Mutating an antibody Fv against an EthD family reductase

The target is an EthD family reductase from Chloroflexota.

Target sequence: MKLVALYKKPADPEAFEKRYFEGHAPLMEQVPGLQEMKITRFKRTLAGEGFYMMVEMDFGDKETFNAAMQSQEMAAAGKDVNEFAADILTLMIAK

Starting Fv, numbered sequentially along each chain: VH: EVQLVQSGAEVKKPGESLKISCKGSGYNFPLFNVGWVRQMPGKGLEWMGVILTLISDTRYSPSFQGQVTISADKSISTAYLQWSSLKASDTAMYYCAREPGGNDPDDDDDDREVWGKGTTVTVSS VL: QSVLTQPPSASGTPGQRVTISCSGSSSNSGRIIFYWYQQLPGTAPKLFIYRDNQRPSGVPDRFSGSKSGTSASLAISGLRSEDEADYYCAALDPKNYTMVFGTGTKVTVL

Predicted structure:
Amino acid sequence: MKLVALYKKPADPEAFEKRYFEGHAPLMEQVPGLQEMKITRFKRTLAGEGFYMMVEMDFGDKETFNAAMQSQEMAAAGKDVNEFAADILTLMIAK
Amino acid sequence: EVQLVQSGAEVKKPGESLKISCKGSGYNFPLFNVGWVRQMPGKGLEWMGVILTLISDTRYSPSFQGQVTISADKSISTAYLQWSSLKASDTAMYYCAREPGGNDPDDDDDDREVWGKGTTVTVSS
Amino acid sequence: QSVLTQPPSASGTPGQRVTISCSGSSSNSGRIIFYWYQQLPGTAPKLFIYRDNQRPSGVPDRFSGSKSGTSASLAISGLRSEDEADYYCAALDPKNYTMVFGTGTKVTVL
């Protein structure tokens, strides 16, 4: 199971990326059971709503995922992303 | 079993503060949003707002923005609705509800909406 | 703010079909998702239709939902006395994570 974040284009992409990779990503890396964090940056929108960046956070099985979502480390990461990106974030659970 | 247990009825005077609670059990609380609904006596349902529980973000109906505070304490699986200064017009039934959220046909909990039984708030001079 | 308008009342005799309209114009640029709730007197609302036309387990198949653009409809076929209740539509704006309830319809079984 994966946690998937989609970010719309931020007002200041350079500041967003600095905040994300220097502040937020280290918090996500501490979440128990996180196996992989895959980052995709989007080049161009061909149709529909456009996004700037996608982050896929893979936790493996459902049990590991559920425990991770209840962790103090995930609570801290969730609070952190709310501080800088709540207005551009779409957050989803994937199989 | 998935449940939302709301705090007991309240009788208050105008100007007093109030915080009512909604405790979730039987599910992974951070993964589900909690909404609040007002129903004034003899009136229809009014959506007040929601907490996006995983990230602790709140969204309000424009009619309630600045009038109430929605919050949660994930460590005890509890959502809250709070007034700093009650008015007589706040007399109503208040429901909490766990919002349906899923697109997964293989997960029955994703499509199940759960409501609390409501908290009656009476504000009178 | 959007308003979802419902007729204030609807009535029928046992066995008849009753339909309840729900109309509004609250879409920003995304899909509007409709829900329908039944509320019996003195109880919390109960979800009867989700995601426009889906029934939760335990809701009779004589209840059906449909959507056309910014409008939705609830149909009750084979009307029974236990269907006498208030019915609310609701619309979710998934872009903003906000919801609005319709004005409500009292269904009376004659």

All structures and binding effects described here are computed, not measured.

1. Q: Is heavy-chain L31W expected to enhance or reduce affinity? A: It is expected to reduce it greatly. In CDR-H1, L31 rests against a hydrophobic patch formed by target F65, M69 and I93. With tryptophan there, the Fv cannot be placed reliably on the target. The likely reason is that the indole ring is too large for the space leucine fills. The starting design remains the running best.

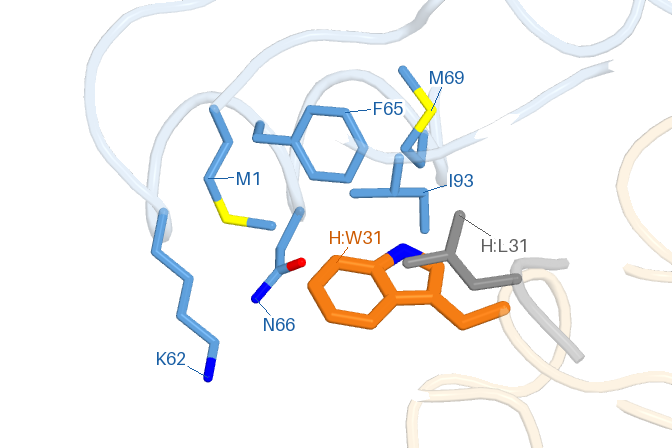
Heavy-chain L31W laid onto the earlier design's pose, with the old side chain gray, the new one orange and target residues, including F65, M69 and I93, blue. Throughout, dashed lines are the polar contacts of just the one model drawn; some don't hold up in repeat predictions, and the text doesn't count them.

2. Q: In terms of binding, is heavy-chain P30Y an improvement or a regression over the running best? A: A large predicted regression. P30, in CDR-H1, only grazes target M69, yet the tyrosine variant has no dependable bound arrangement. Proline restricts the backbone, so its value may lie in shaping the loop. P30 stays.

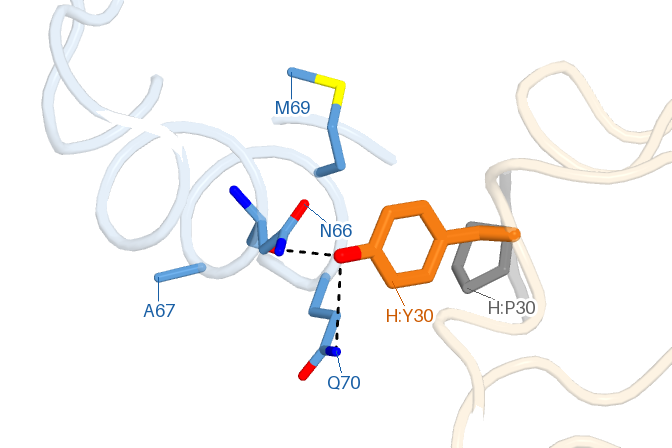
Heavy-chain P30Y with target N66, A67, M69 and Q70.

3. Q: Is it true that heavy-chain D57N would leave binding unaffected? A: No, predicted binding rises. In CDR-H2, D57 lies against target N82, and asparagine keeps that contact while adding a hydrogen bond to it. An amide can donate as well as accept hydrogen bonds and costs less to desolvate than a carboxylate, which probably suits this neutral partner. D57N is carried forward.

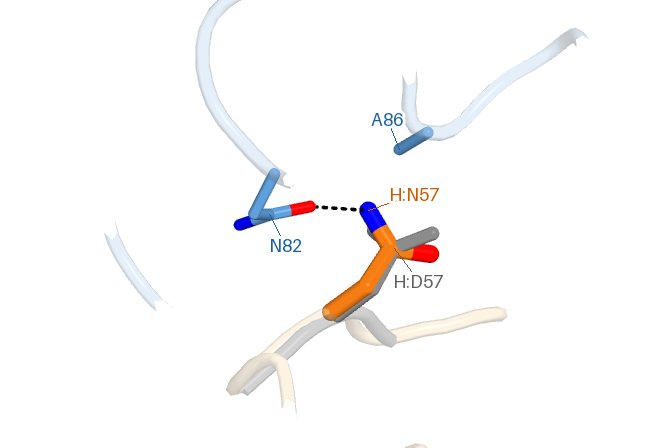
Heavy-chain D57N with target N82 and A86.

4. Q: True or false: heavy-chain L54Y/light-chain Y97W would boost affinity. A: False; computed affinity falls sharply. Heavy-chain L54, in CDR-H2, nestles among target L3, M69, M74 and L91. Tyrosine keeps these neighbours and reaches target G78, while heavy-chain I55 gains contact with target N82. However, target Q70 loses its hydrogen bond with heavy-chain N28 and its contact with heavy-chain P30, and target N82 loses its bond to the heavy-chain S56 backbone. Light-chain position 97, in CDR-L3, makes no lasting contact either way. Crowding by the new tyrosine is plausible, but the mutations are not tested separately. Neither is kept.

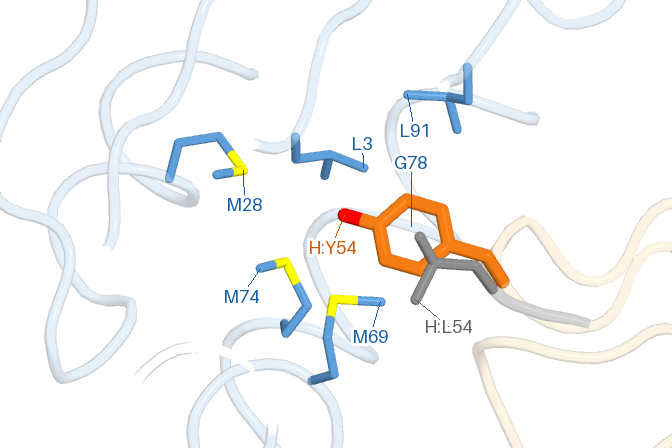
Heavy-chain L54Y among target L3, M69, M74, G78 and L91.

5. Q: Does heavy-chain N28R give better affinity than the running best has? A: No, much poorer predicted affinity. In CDR-H1, N28 hydrogen-bonds to target Q70 and to both the side chain and backbone of target N66. Arginine merely leans against N66. Its long, charged side chain may be hard to accommodate so close to the target helix. The mutation is dropped.

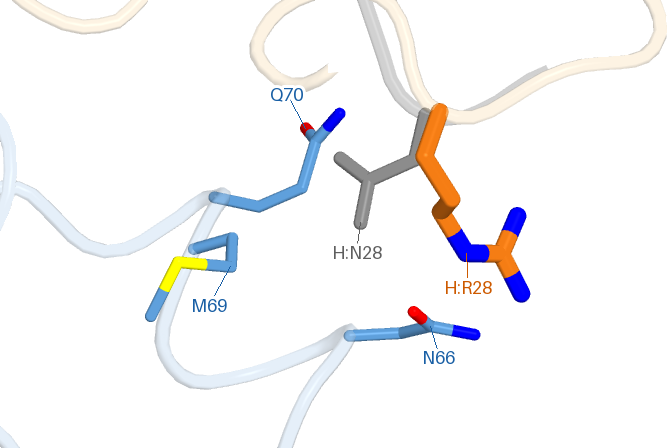
Heavy-chain N28R with target N66, M69 and Q70.

6. Q: Identify the impact of heavy-chain N28T on binding strength. A: Modelled binding strength increases. Like arginine, threonine gives up the hydrogen bonds of asparagine and simply touches target N66, so their loss alone cannot explain step 5. Elsewhere, the backbone of heavy-chain framework residue K74 gains a hydrogen bond to target Q70, while the heavy-chain I55 and S56 backbones lose theirs to target N82. A small, neutral residue may let the Fv settle more comfortably. N28T joins the running best.

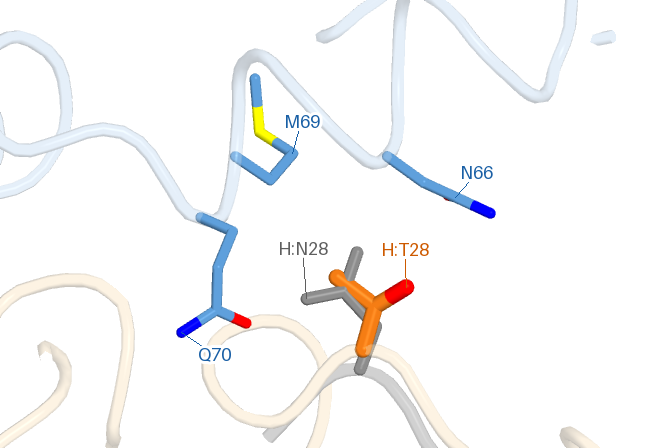
Heavy-chain N28T with target N66, M69 and Q70.

7. Q: Is heavy-chain F32H expected to be affinity-enhancing or affinity-reducing? A: It is expected to be neither. This CDR-H1 position has no persistent contact with the target as phenylalanine or as histidine, which probably explains why a smaller, more polar ring matters so little. F32 is retained.

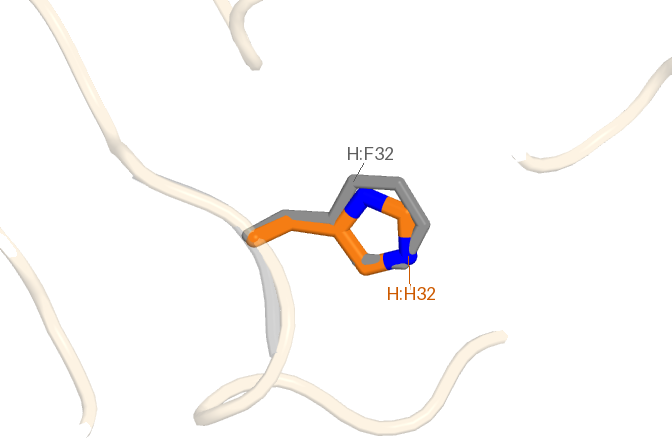
Heavy-chain F32H, with no target residue close enough to be drawn.

8. Q: For binding, is heavy-chain P30I/D104E an improvement or a regression? A: A severe regression, as computed. In the running best, P30 sits against target M69 and Q70, and isoleucine does likewise. In CDR-H3, D104 forms a salt bridge with target K95, whereas the longer glutamate finds no steady partner. Heavy-chain I55 also loses target V81, and heavy-chain K74 loses target Q70 and A75. An altered CDR-H1 shape, the missing salt bridge or both could be responsible. The pair is discarded.

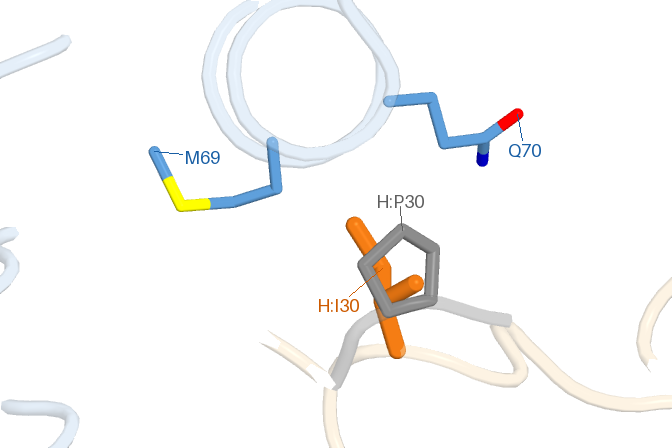
Heavy-chain P30I with target M69 and Q70.

9. Q: Is it true that heavy-chain L31I/D110E would leave binding unaffected? A: No, binding is predicted to rise. I31 meets the same target residues as leucine, namely F65, M69 and I93. In CDR-H3, E110 preserves the salt bridge that aspartate makes with target K62. Different branching might improve the hydrophobic fit, or extra reach might ease the salt bridge, but the contacts do not explain the gain and neither mutation can be credited alone. Both are carried forward.

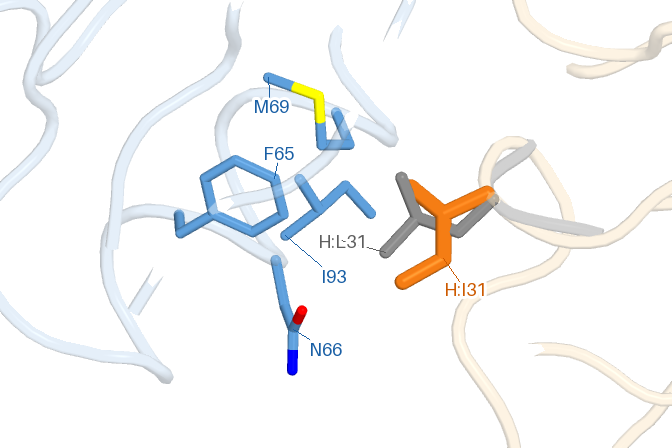
Heavy-chain L31I with target F65, N66, M69 and I93.

10. Q: True or false: heavy-chain D104N would boost affinity for the target. A: False; predicted affinity stays about level. Removing the charge ends the salt bridge with target K95, which asparagine only brushes. That bridge appears dispensable, perhaps because water competes for a lysine at the end of the chain. This casts suspicion on P30I in step 8, without proving it responsible. D104 stays.

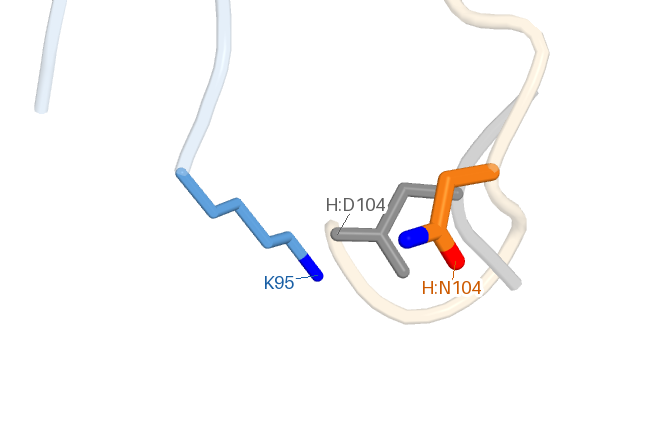
Heavy-chain D104N with target K95.

11. Q: Does heavy-chain I55V give better affinity than the running best has? A: No, poorer computed affinity. In CDR-H2, I55 covers target G78 and V81. Valine, one carbon smaller, reaches only G78. Glycine leaves an opening on the helix surface, and isoleucine probably fills it better. A new salt bridge between heavy-chain D107 and target K62 evidently does not compensate, and I55 is kept.

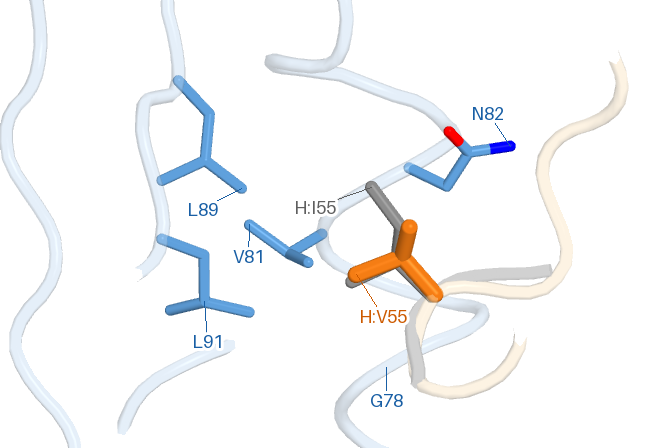
Heavy-chain I55V with target G78, V81, N82, L89 and L91.

12. Q: Identify the impact of heavy-chain R59I on binding strength. A: Predicted strength is essentially unaffected. R59, in CDR-H2, skims target A86, and isoleucine makes no regular contact. The heavy-chain F29 backbone gains a hydrogen bond to target Q70 as heavy-chain N57 loses its bond to target N82, changes that may offset each other. The running best is unchanged.

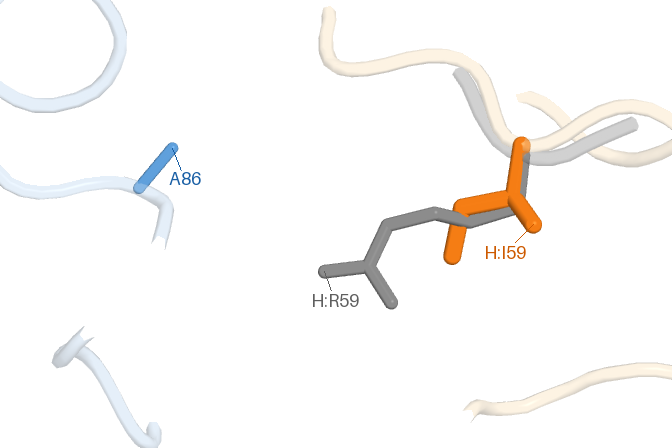
Heavy-chain R59I with target A86.

13. Q: Is heavy-chain D106E expected to enhance or reduce affinity? A: It is expected to do neither. At this CDR-H3 position, neither acid engages the target consistently, so lengthening the side chain while preserving its charge presumably changes little at the interface. D106 remains.

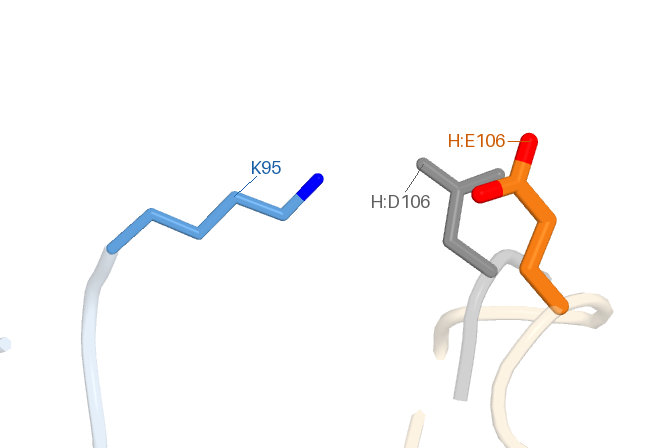
Heavy-chain D106E with target K95.

14. Q: In terms of binding, is heavy-chain T28D/D106G an improvement or a regression? A: A large modelled regression. D28 still touches target N66 and adds a hydrogen bond to target Q70, but Q70 loses its bond to the heavy-chain K74 backbone. Heavy-chain position 106 remains without a steady partner, while heavy-chain D104 no longer lies snugly against target K95. A charge at 28 may be costly, or glycine may loosen CDR-H3; this step cannot distinguish the two. Neither mutation is adopted.

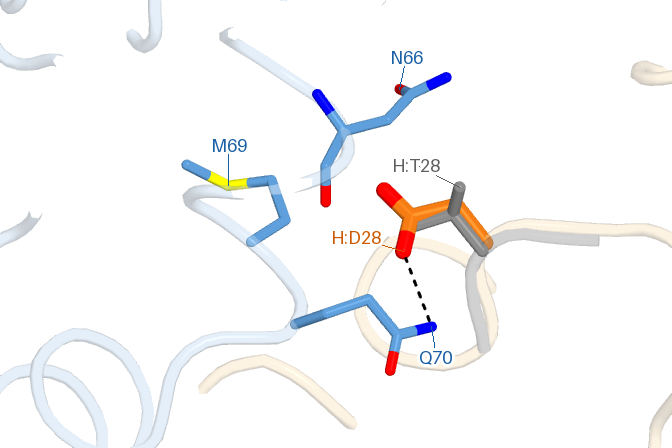
Heavy-chain T28D with target N66, M69 and Q70.

15. Q: Is it true that heavy-chain P30T would leave binding unaffected? A: No, predicted binding drops steeply. Where proline rests against target M69 and Q70, threonine hydrogen-bonds to the M69 backbone and to Q70. Heavy-chain T28 gains contact with Q70 too, but the heavy-chain K74 backbone loses its bond there. The added polar contacts apparently cannot replace the compact, rigid ring of proline. P30 is retained.

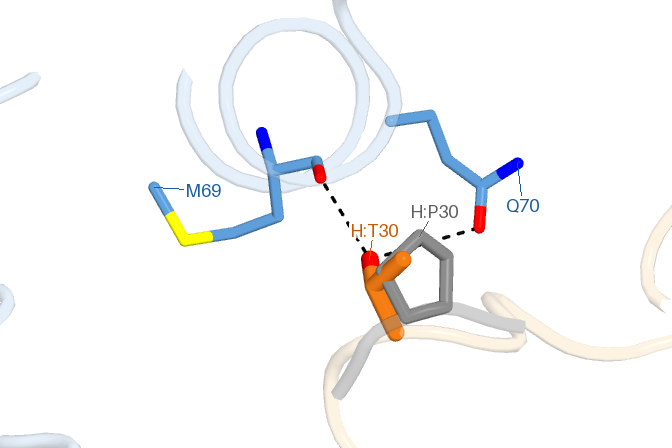
Heavy-chain P30T with target M69 and Q70.

16. Q: True or false: heavy-chain P30F would boost affinity. A: False; modelled affinity goes far down. Phenylalanine touches target N66 as well as M69 and Q70, and the Fv shifts on the target. Heavy-chain I55 now reaches target L91, and heavy-chain K74 bonds to the target M69 backbone. Meanwhile, heavy-chain T28, I31 and L54 lose target N66, M69 and M74, respectively. The bulky ring seems to gain contact at its neighbours' expense, and the mutation is set aside.

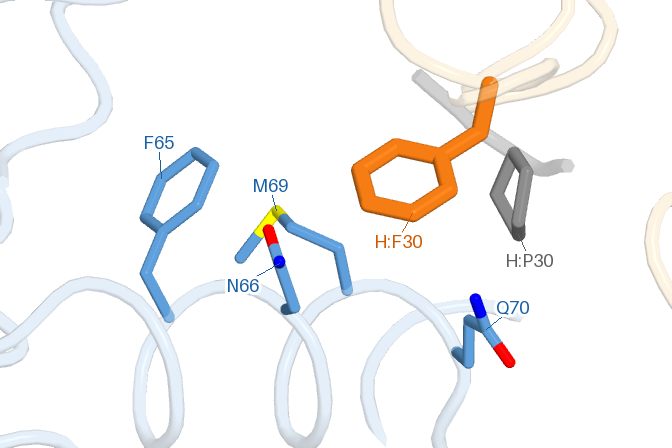
Heavy-chain P30F with target F65, N66, M69 and Q70.

17. Q: Does heavy-chain F29L give better affinity than the running best has? A: No, far poorer predicted affinity. F29, in CDR-H1, hardly meets target Q70, and leucine makes only glancing contacts with target M1, K62, F65, N66 and I93. Heavy-chain T28 trades its close fit against target N66 for a backbone hydrogen bond, heavy-chain I31 loses target I93, and heavy-chain K74 loses its bond to target Q70. Phenylalanine here commonly supports an antibody's loop from within, so leucine may let the loop rearrange. F29 stays.

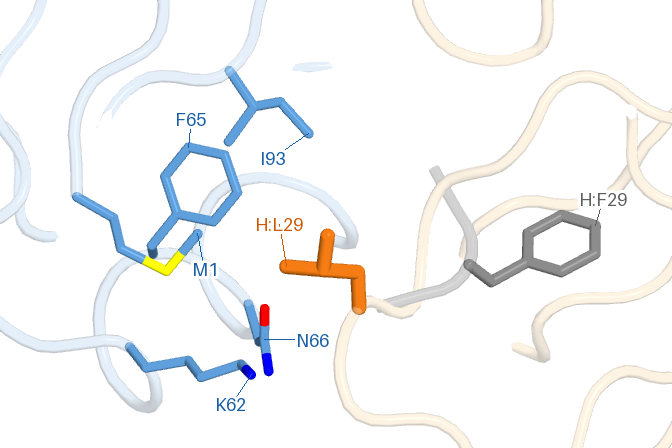
Heavy-chain F29L, with the old binder laid onto the new pose beside target M1, K62, F65, N66 and I93.

The best design overall comes from step 9. It carries heavy-chain N28T/L31I/D57N/D110E and is predicted to bind far better than the starting Fv, with a confidently modelled interface.

Final sequence: VH: EVQLVQSGAEVKKPGESLKISCKGSGYTFPIFNVGWVRQMPGKGLEWMGVILTLISNTRYSPSFQGQVTISADKSISTAYLQWSSLKASDTAMYYCAREPGGNDPDDDDEDREVWGKGTTVTVSS VL: QSVLTQPPSASGTPGQRVTISCSGSSSNSGRIIFYWYQQLPGTAPKLFIYRDNQRPSGVPDRFSGSKSGTSASLAISGLRSEDEADYYCAALDPKNYTMVFGTGTKVTVL

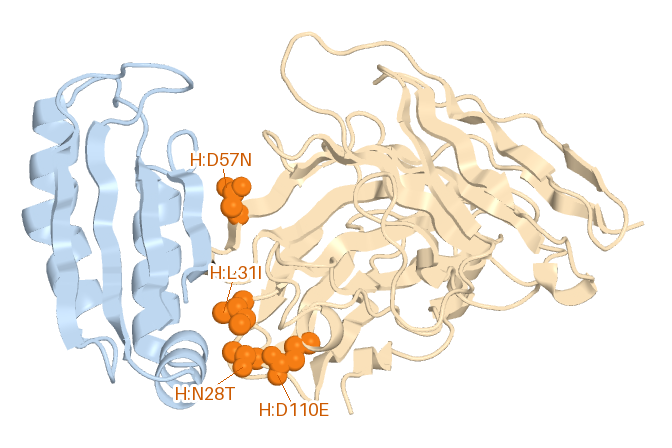
The whole final complex, with the target pale blue, the binder pale orange and the side chains that differ from the start as orange spheres.

Against this target, the predictions favor an interface carried by the heavy chain and centred on medium-sized aliphatic side chains. Heavy-chain I31 covers target F65, M69 and I93; heavy-chain L54 meets target L3, M69 and M74; and heavy-chain I55 spans target G78 and V81. Around these, they favor small, neutral threonine at heavy-chain 28 beside target N66 and an amide at heavy-chain 57 facing target N82. Heavy-chain F29 and P30 probably hold CDR-H1 in shape, while heavy-chain K74 adds contact with target Q70 and A75. Heavy-chain E110 and D104 pair with target K62 and K95, respectively, although the latter bridge appears optional.

In the heavy chain, the predictions argue against tryptophan at 31, valine at 55, arginine at 28, leucine at 29 and replacing proline at 30. Tyrosine at 54 and aspartate at 28 are also suspect, though each is seen only alongside another mutation. Overall, they favor preserving loop shape and hydrophobic fit over adding bulk or hydrogen bonds that disturb neighbouring contacts.